Mutating a minibinder against a PX domain-containing protein

The target is a PX domain-containing protein from Eleutherozoa, possibly just one domain of it. All structures and outcomes here come from computer modelling, with no experimental check.

Target sequence: MASKLRKIACDVSIDDPVSSTDESELGSEDIDLQFTGRLSFRSSALLGNDGDLSADDEDSDGEVRRGATGDASRRKASNADSVGSVHSLQVGSKANKFHPGRTIFEVVSAKTMRDGNNRFVLYTVAVLRTIKSDTSQATIERRYSDFHKLNGSLRKRFPRIMENIVFPRKTLTGNFKHDFIAERSRAFETFLTSIYKYECIRLSEEYQDFFYNHDLRIAYRYMARGDFQESVPFLQNTLHLQEKMLGSEHPDTARTQCALIVAYMSLEEGEAHVHGYAEAAWDTIGKDETNPFLLPLLQILIGIRWRLQLDKRELESRLTRYVKQEMAGPVKMPTLEDLVMQCLSHM

Starting design: SKKIEELIEEIEEEFEEYMEQFEARFKRFEARMKRKMERDDDDDDDDDGKGKEKYDRRLEVFFKWNFKDFQFFLKIAAIRLMNAMEKEEKKEE

Folding the sequences together gives this model.
């Protein structure tokens, strides 16, 4: 085998295969997914919080979303603290393209739930952007104690920011009355809108635990069992939240896109999804020559573009440049799956 | 040329390591498929052969992506060899 490989390697010329030789006369065009409800609903172009949305009338069934909340065993370490000097200058990452004032938090339902003999209200919060390029909707399901924990953690960590932020007080009676639930829902919407304005809060582990780290842990458990199809909804919800809170070019967003690539690579008809997420992740990862995901992602993207008869010359030029710079090192590459599973296992 | 021979030997060692990694990935795929088939053993016996057909298609997906890994290894090796030969040619000038 090894001697045969040596002969093959000596015979392989680095020719750029002509990826455009086919009758690919029809470039697969940019298809606008017109699932838009949100933007057509807001055709008046109002800024943010003017979301007196009649879409709530359609939720008359009060469908229960199974959001078991109150998983309190979360990591307490702040990412800003744990990543010291390496990432401190890139906090806020001068993500000069991310503009945080365009997200709406809306309590779209509230349902009384039981945990043994205890009752509580489970609030479903929809998170939406008001920009045309992001029509996705993400949801979370949280109870008062989840909001209370977030508020307490943020007041301890960011006391100056939080001193002017109102949070609804805990009550012992009347928690299940319609008027009280409605008023508390508005208070939660205001609370989330107020803290969203601060980048240091959006980057905090406490904030991320409240919004999406639980979904990432669920997705990891599914993926570790080989249940890749079941992981997809949790990864997609996480991705939509990260896009709204961190931006589409944030490294964490790109890592979730890589997790979706891994999940779809194991699914029979996943190739189009793999392509879409790989192109999106490359917009972020390709800018950082030290990113450990760079080479596995480059491999996947070159292969996809070759199979789809799309232009891969820039990617191959990037590969050639990378290999020439790393000539002294062995070509050892963890798979994208290995990297994703390693990252998710620490959530 | 001695430098080229050393590079070829290095690439051969890397290929053996790649083959070990490939075997490990295949074992993980088999374990995942075995676990999934055990959960789906009620299986709809009306679909005779559909369980085997689903396994065969997932096997095709596995090899589709892992064959790309092999092609990528060869491409990197070729780039390294061509670069080394260019450097030797410049030394002779």
């Amino acid at each position: 085998m090894a001697s045969k490989l040596r002969k093959i390697a000596c015979d392989v010329s680095i020719d750029d295969p002509v990826s455009s030789t086919d009758e690919s006369e029809l470039g697969s065009e940019d298809i606008d997914l017109q699932f838009t409800g949100r933007l057509s609903f807001r055709s008046s172009a109002l800024l943010g919080n003017d979301g007196d949305l009649s879409a709530d009338d359609e939720d008359s069934d009060g469908e229960v979303r199974r959001g078991a909340t109150g998983d309190a065993s979360r990591r307490k370490a702040s990412n800003a603290d744990s990543v010291g000097s390496v990432h401190s200058l890139q906090v806020g990452s001068k993500a000069n393209k991310f503009h945080p004032g365009r997200t709406i938090f809306e309590v779209v339902s509230a349902k009384t739930m039981r945990d043994g003999n205890n009752r509580f209200v489970l609030y479903t919060v929809a998170v939406l952007r008001t920009i045309k390029s992001d029509t996705s909707q993400a949801t979370i399901e949280r109870r008062y104690s989840d909001f209370h924990k977030l508020n307490g953690s943020l007041r301890k960590r960011f006391p100056r920011i939080m001193e002017n932020i109102v949070f609804p007080r805990k009550t012992l009676t009347g928690n299940f009355k319609h008027d009280f639930i409605a008023e508390r829902s508005r208070a939660f919407e205001t609370f989330l809108t107020s803290i969203y304005k601060y980048e240091c809060i959006r980057l905090s582990e406490e904030y991320q635990d409240f919004f999406y780290n639980h979904d990432l842990r669920i997705a990891y458990r599914y993926m570790a069992r080989g249940d890749f199809q079941e992981s997809v909804p949790f990864l997609q919800n996480t991705l939509h939240l990260q896009e709204k809170m961190l931006g589409s070019e944030h490294p964490d967003t790109a890592r979730t896109q890589c997790a979706l690539i891994v999940a779809y690579m194991s699914l029979e008809e996943g190739e189009a999804h793999v392509h879409g997420y790989a192109e999106a992740a490359w917009d972020t990862i390709g800018k950082d020559e030290t990113n450990p995901f760079l080479l596995p992602l480059l491999q996947i993207l070159i292969g996809i573009r070759w199979r789809l008869q799309l232009d891969k010359r820039e990617l191959e030029s990037r590969l050639t440049r990378y290999v020439k710079q790393e000539m002294a090192g062995p070509v050892k590459m963890p798979t994208l799956e290995d990297l994703v599973m390693q990252c998710l296992s620490h959530m | 040329s001695k430098k080229i021979e050393e590079l070829i030997e290095e690439i051969e060692e890397e290929f053996e390591e790649y083959m070990e990694q490939f075997e490990a990935r295949f074992k993980r795929f088999e374990a995942r498929m075995k676990r999934k088939m055990e959960r789906d053993d009620d299986d709809d016996d009306d679909d005779d052969g559909k369980g085997k057909e689903k396994y065969d298609r997932r096997l095709e997906v596995f090899f589709k992506w892992n064959f790309k890994d092999f092609q990528f290894f060869l491409k990197i090796a070729a780039i390294r060899l061509m670069n080394a030969m260019e450097k030797e040619e410049k030394k002779e000038e």

The 93-residue binder sits on the target with two helices. On the first, Arg32, Lys36 and Arg39 meet the target's Gly226 to Phe228 region. On the second, Trp65 lies against the target's Met265, while Phe72, Ile76 and Ile79 cover a hydrophobic patch including Leu319 and Val323. Each design is compared with the parent sequence, the best so far. Mutations always refer to the binder.

Problem: What follows from changing glutamate 10 to leucine and glutamate 14 to lysine, in the first helix?

Solution: The modelled interaction gets weaker. Glu10 grazes the target's Gly329 and Pro330, and Glu14 rests on Val331. The mutant has no reliable pose, and neither mutation can be blamed alone.

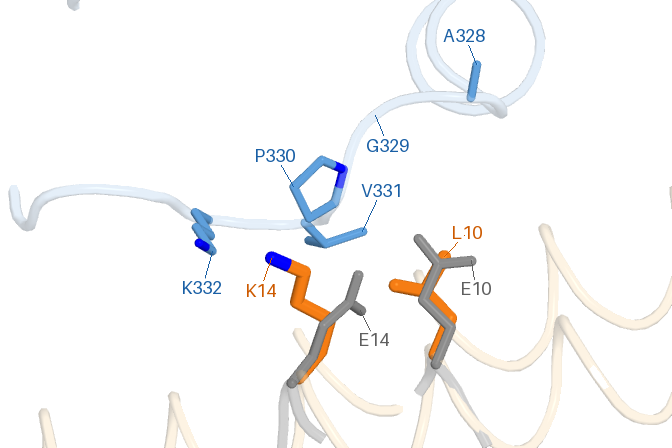
Glutamate 10 to leucine and glutamate 14 to lysine near the target's Gly329 to Lys332, with old side chains gray, new ones orange and target residues blue. These views use one predicted model apiece and draw its polar contacts as dashes; some don't hold up in repeat predictions, and the text doesn't count them.

Problem: What about glutamate 10 to asparagine?

Solution: The modelled interaction strengthens, and this becomes the parent sequence. The shorter, neutral Asn10 settles against the target's Pro330. The binder shifts: its Ile76 reaches Met327 and its Arg80 hydrogen-bonds to the backbone of Met327 and Gly329, though its Phe72 leaves Met333. A closer fit to this target loop may explain the gain.

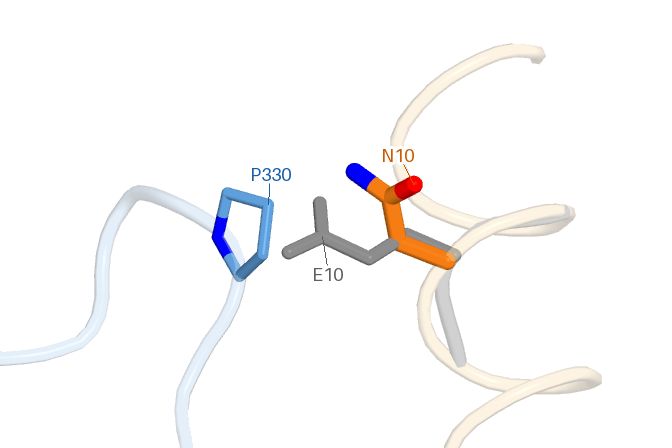
Glutamate 10 to asparagine beside the target's Pro330.

Problem: How do glutamate 14 to tyrosine and methionine 19 to glutamate fare?

Solution: Predicted binding weakens. In the parent, Glu14 hydrogen-bonds to the backbone of the target's Val331, while Met19 has no stable contact. The new pose is uncertain. Losing that bond is a plausible cause, but the mutations are not separated.

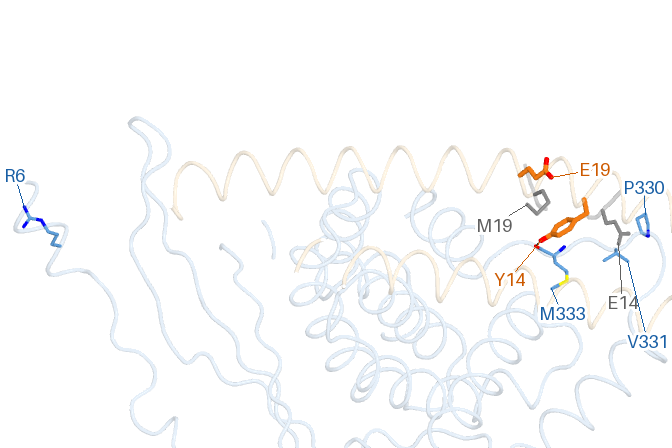
Glutamate 14 to tyrosine and methionine 19 to glutamate, with the target's Arg6, Pro330, Val331 and Met333.

Problem: What happens with glutamate 23 to leucine in the first helix and isoleucine 76 to phenylalanine in the second?

Solution: The modelled interaction gets much weaker, with no dependable pose. Glu23 has no lasting contact, but Ile76 nestles among the target's Leu295, Leu319, Val323, Met327 and Met333. An aromatic ring may be too bulky there, although both mutations could contribute.

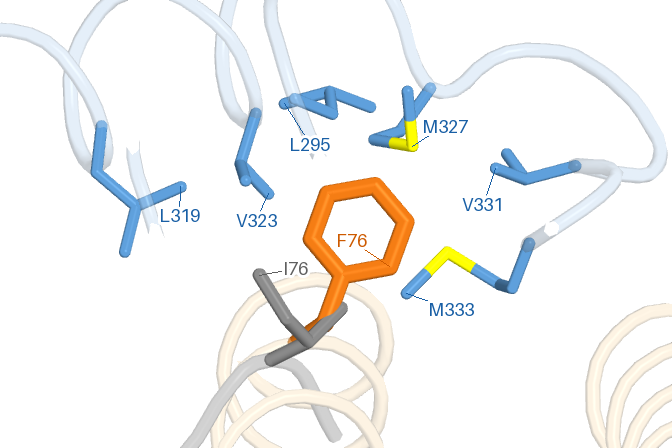
Isoleucine 76 to phenylalanine among the target's Leu295, Leu319, Val323, Met327 and Met333.

Problem: Does glutamate 23 to alanine matter?

Solution: It weakens the modelled interaction. The pose moves, but neither side chain holds on to the target, so the contacts leave the loss unexplained.

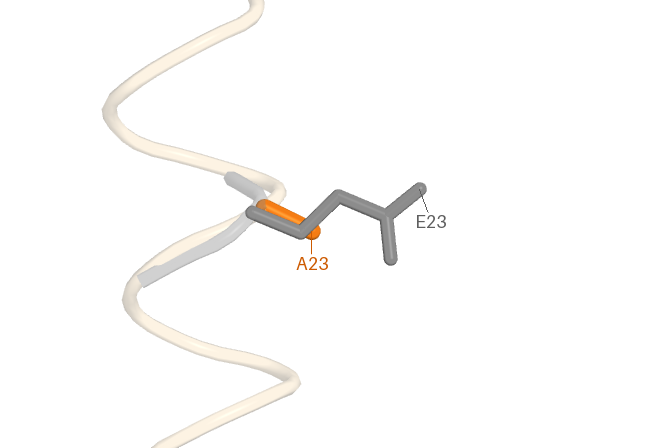
Glutamate 23 to alanine, with no target residue near enough to draw.

Problem: What do arginine 32 to glutamate and phenylalanine 73 to glutamine do?

Solution: The predicted interaction is weaker. Arg32 lies against the target's Gly226 and Phe228 and forms a salt bridge with Glu337. Glu32 keeps only Gly226, while position 73 touches Met333 either way. Reversing the charge near an acidic partner may hurt, as may giving up the ring at 73.

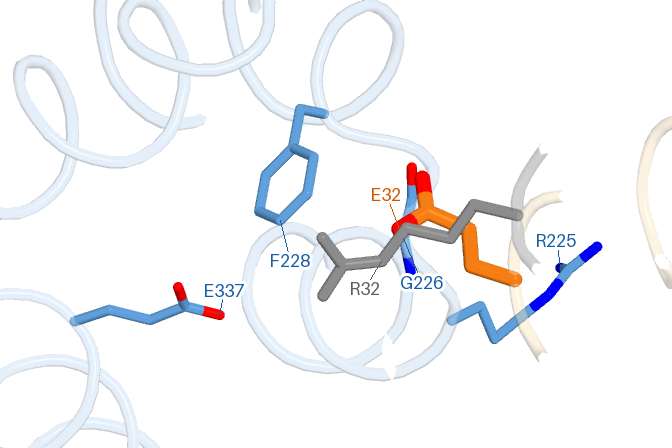
Arginine 32 to glutamate near the target's Arg225, Gly226, Phe228 and Glu337.

Problem: What comes of lysine 64 to glutamate with arginine 80 to glutamine, in the second helix?

Solution: Modelled binding declines. Position 64 trades a salt bridge with the target's Glu271 for one with Arg307. Gln80 keeps the backbone hydrogen bonds but no longer packs against Met327, and the binder's Glu14 loses its bond to Val331 as the pose shifts. The new charge pair apparently does not offset these losses.

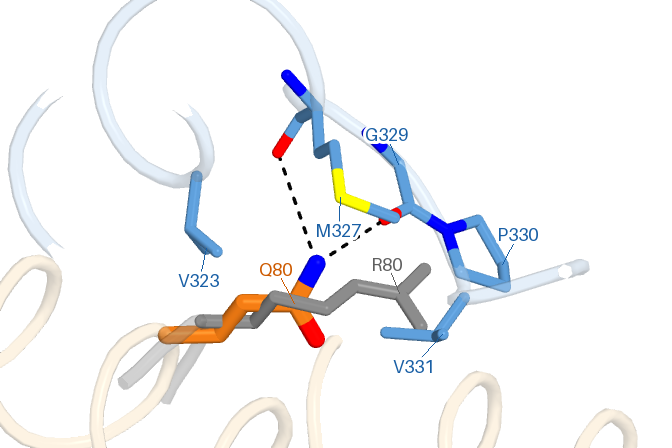
Arginine 80 to glutamine beside the target's Val323, Met327 and Gly329.

Problem: What does glutamate 23 to leucine do alone?

Solution: The modelled interaction gets weaker. Leu23 finds no steady partner, and in the shifted pose the binder's Ile79 leaves the target's Leu319 while its Arg28 gains Glu337. The cause is unclear, but the larger drop when Phe76 is also present suggests that the ring does harm of its own.

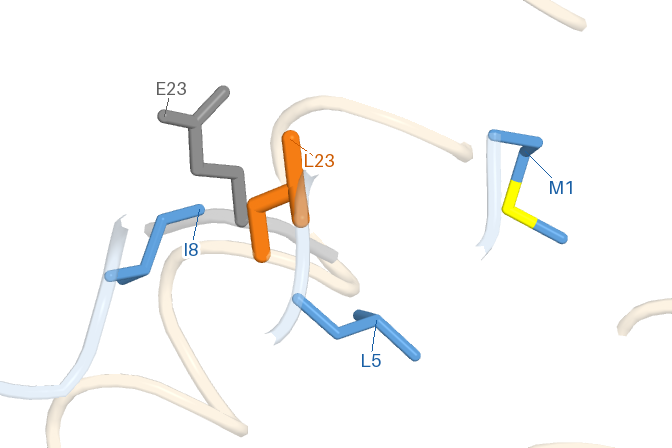
Glutamate 23 to leucine with the target's Met1, Leu5 and Ile8.

Problem: How does arginine 80 to isoleucine fare?

Solution: Predicted binding falls, and the pose becomes uncertain. Arg80 lies along the target's Val323 and Met327 and hydrogen-bonds to the backbone of Met327 and Gly329. An isoleucine side chain cannot make such bonds, which probably matters.

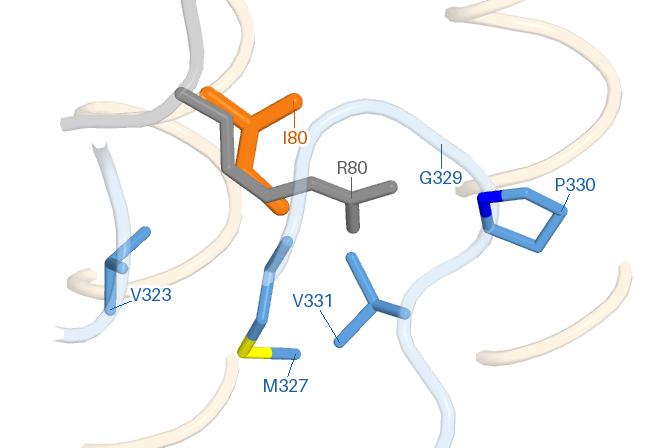
Arginine 80 to isoleucine near the target's Val323, Met327 and Gly329.

Problem: What about glutamate 14 to aspartate with aspartate 69 to glutamate?

Solution: The modelled interaction stays about the same, and the parent is kept. Position 14 loses its hydrogen bond to the target's Val331, and position 69 its bond to Gln299, leaving only glancing contacts. Both charges are preserved, and neither bond seems essential.

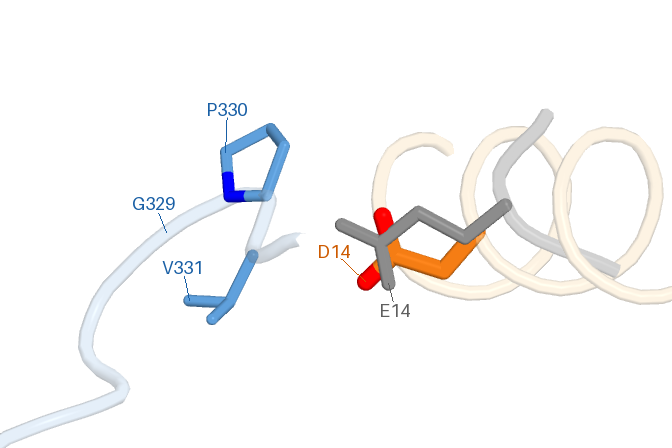
Glutamate 14 to aspartate beside the target's Gly329, Pro330 and Val331.

Problem: What follows from arginine 57 to glutamate and asparagine 83 to serine, at opposite ends of the second helix's contact face?

Solution: Predicted binding hardly changes, so the parent stays. Glu57 still touches the target's Glu268 despite their like charges, and Ser83 keeps the contact with Lys324. These outlying positions appear tolerant.

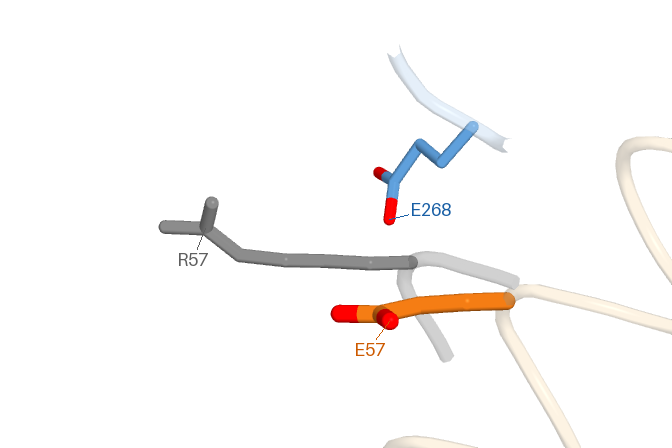
Arginine 57 to glutamate next to the target's Glu268.

Problem: What does arginine 80 to phenylalanine do?

Solution: The modelled interaction becomes far weaker, with no trustworthy pose. Like isoleucine, phenylalanine offers no side-chain hydrogen bonds to the target's Met327 and Gly329, and its rigid ring may also crowd that site.

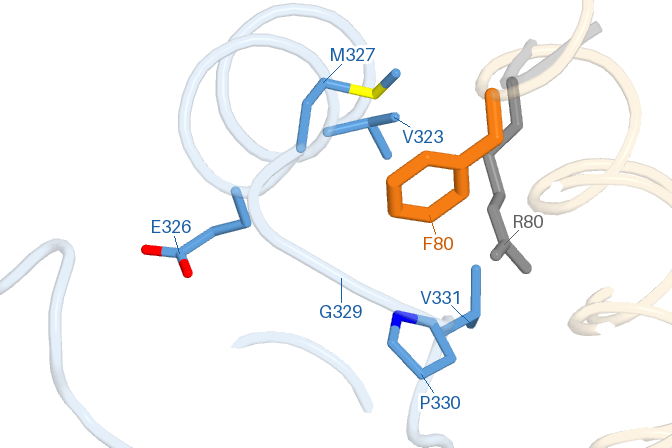
Arginine 80 to phenylalanine near the target's Val323, Glu326, Met327 and Gly329.

Problem: What happens with aspartate 69 to asparagine?

Solution: The modelled interaction gets stronger, giving a new parent sequence. Asn69 keeps the hydrogen bond to the target's Gln299, while the binder shifts and its Trp65 leaves Val274. A neutral amide may be easier to bury than an acid, though the contacts alone do not show why.

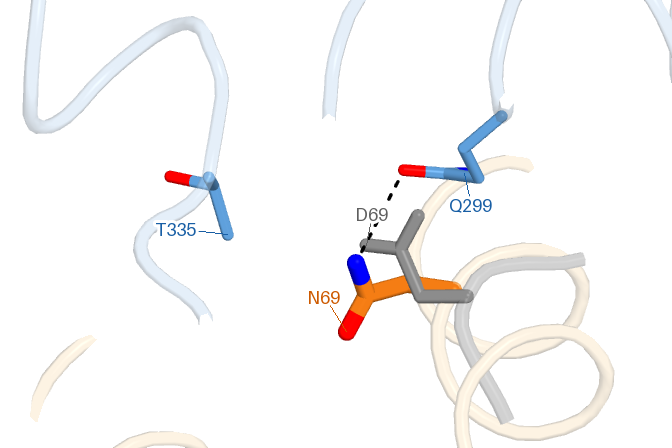
Aspartate 69 to asparagine near the target's Gln299 and Thr335.

Problem: How do phenylalanine 70 to alanine and lysine 75 to glutamine fare?

Solution: Together they weaken predicted binding. Lys75 forms a salt bridge with the target's Glu316 and rests on Leu319, whereas Gln75 only brushes Leu319. Position 70 has no stable target contact either way. The lost bridge is a likely cause, but Phe70 might also support the binder's fold.

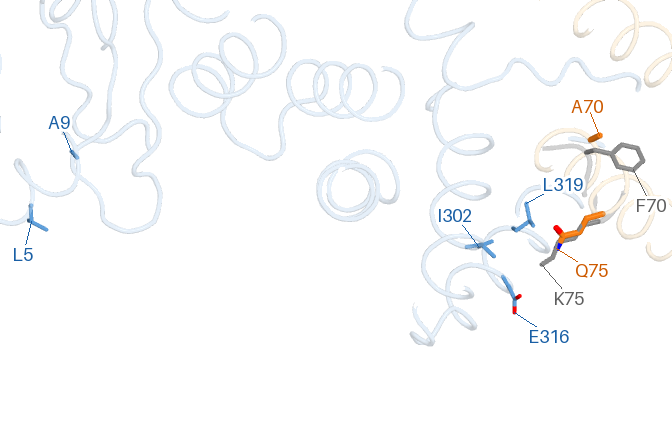
Phenylalanine 70 to alanine and lysine 75 to glutamine, with the target's Leu5, Ala9, Ile302, Glu316 and Leu319.

Problem: What comes of arginine 32 to glutamine with tryptophan 65 to asparagine?

Solution: The modelled interaction grows stronger, and both mutations enter the parent sequence. Gln32 gives up the target's Phe228 and Glu337 but hydrogen-bonds to the backbone of Ala224. Asn65 retains the bond to Met265's backbone without tryptophan's packing against Met265 and Ile304. The binder shifts, and its Lys68 gains a salt bridge with Glu271. Smaller amides may let it seat better, though neither earns separate credit.

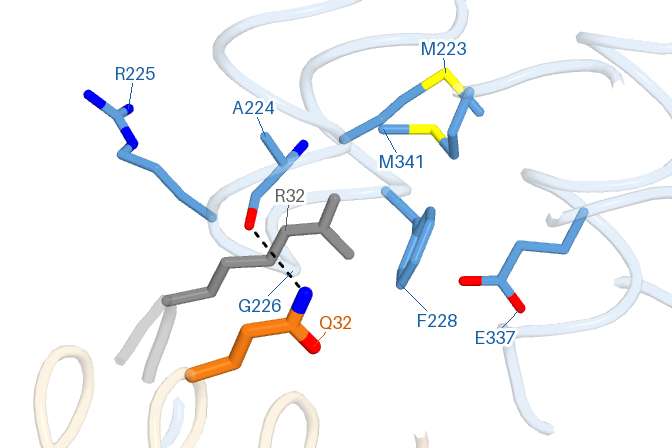
Arginine 32 to glutamine near the target's Ala224, Arg225, Gly226, Phe228 and Glu337.

Problem: Does glycine 49 to glutamate, early in the second helix, matter?

Solution: The modelled interaction is essentially unchanged, and the parent is kept. The pose moves, but neither residue makes lasting contact with the target.

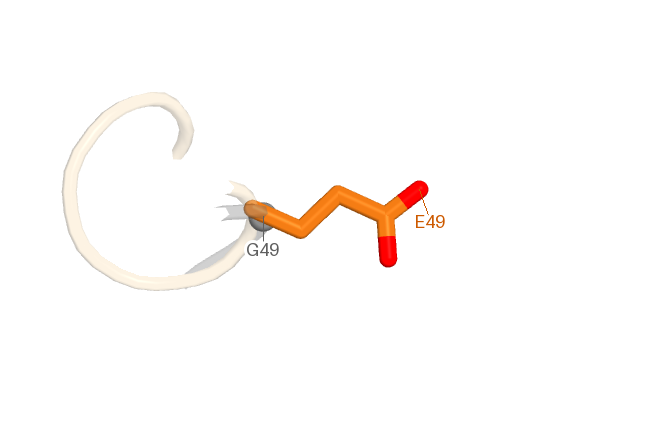
Glycine 49 to glutamate, with no target residue close enough to show.

The best design carries Asn10, Gln32, Asn65 and Asn69. Its modelled interaction is far stronger than the starting design's, and its interface is predicted with confidence.

Final design: SKKIEELIENIEEEFEEYMEQFEARFKRFEAQMKRKMERDDDDDDDDDGKGKEKYDRRLEVFFKNNFKNFQFFLKIAAIRLMNAMEKEEKKEE

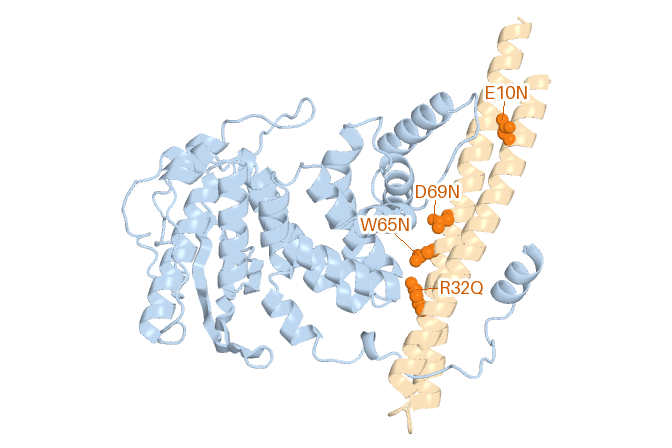
The final complex, target pale blue and binder pale orange, with side chains that differ from the start as orange spheres.

The predictions favor a hydrophobic center of binder Phe72, Phe73, Ile76 and Ile79 against the target's Leu295, Leu319, Val323 and Met333. Beside it they favor Arg80, long and able to hydrogen-bond to the loop backbone at Gly329, and an acid at 14 near Val331. Neutral amides suit binder positions 10 and 69 and, as a pair, 32 and 65. The best design also keeps Lys64 and Lys68 facing the target's Glu271, and Lys75 facing Glu316. The predictions argue against hydrophobic replacements at 80, probably against an aromatic ring at 76, and against alanine or leucine in place of Glu23, even though that residue makes no steady contact.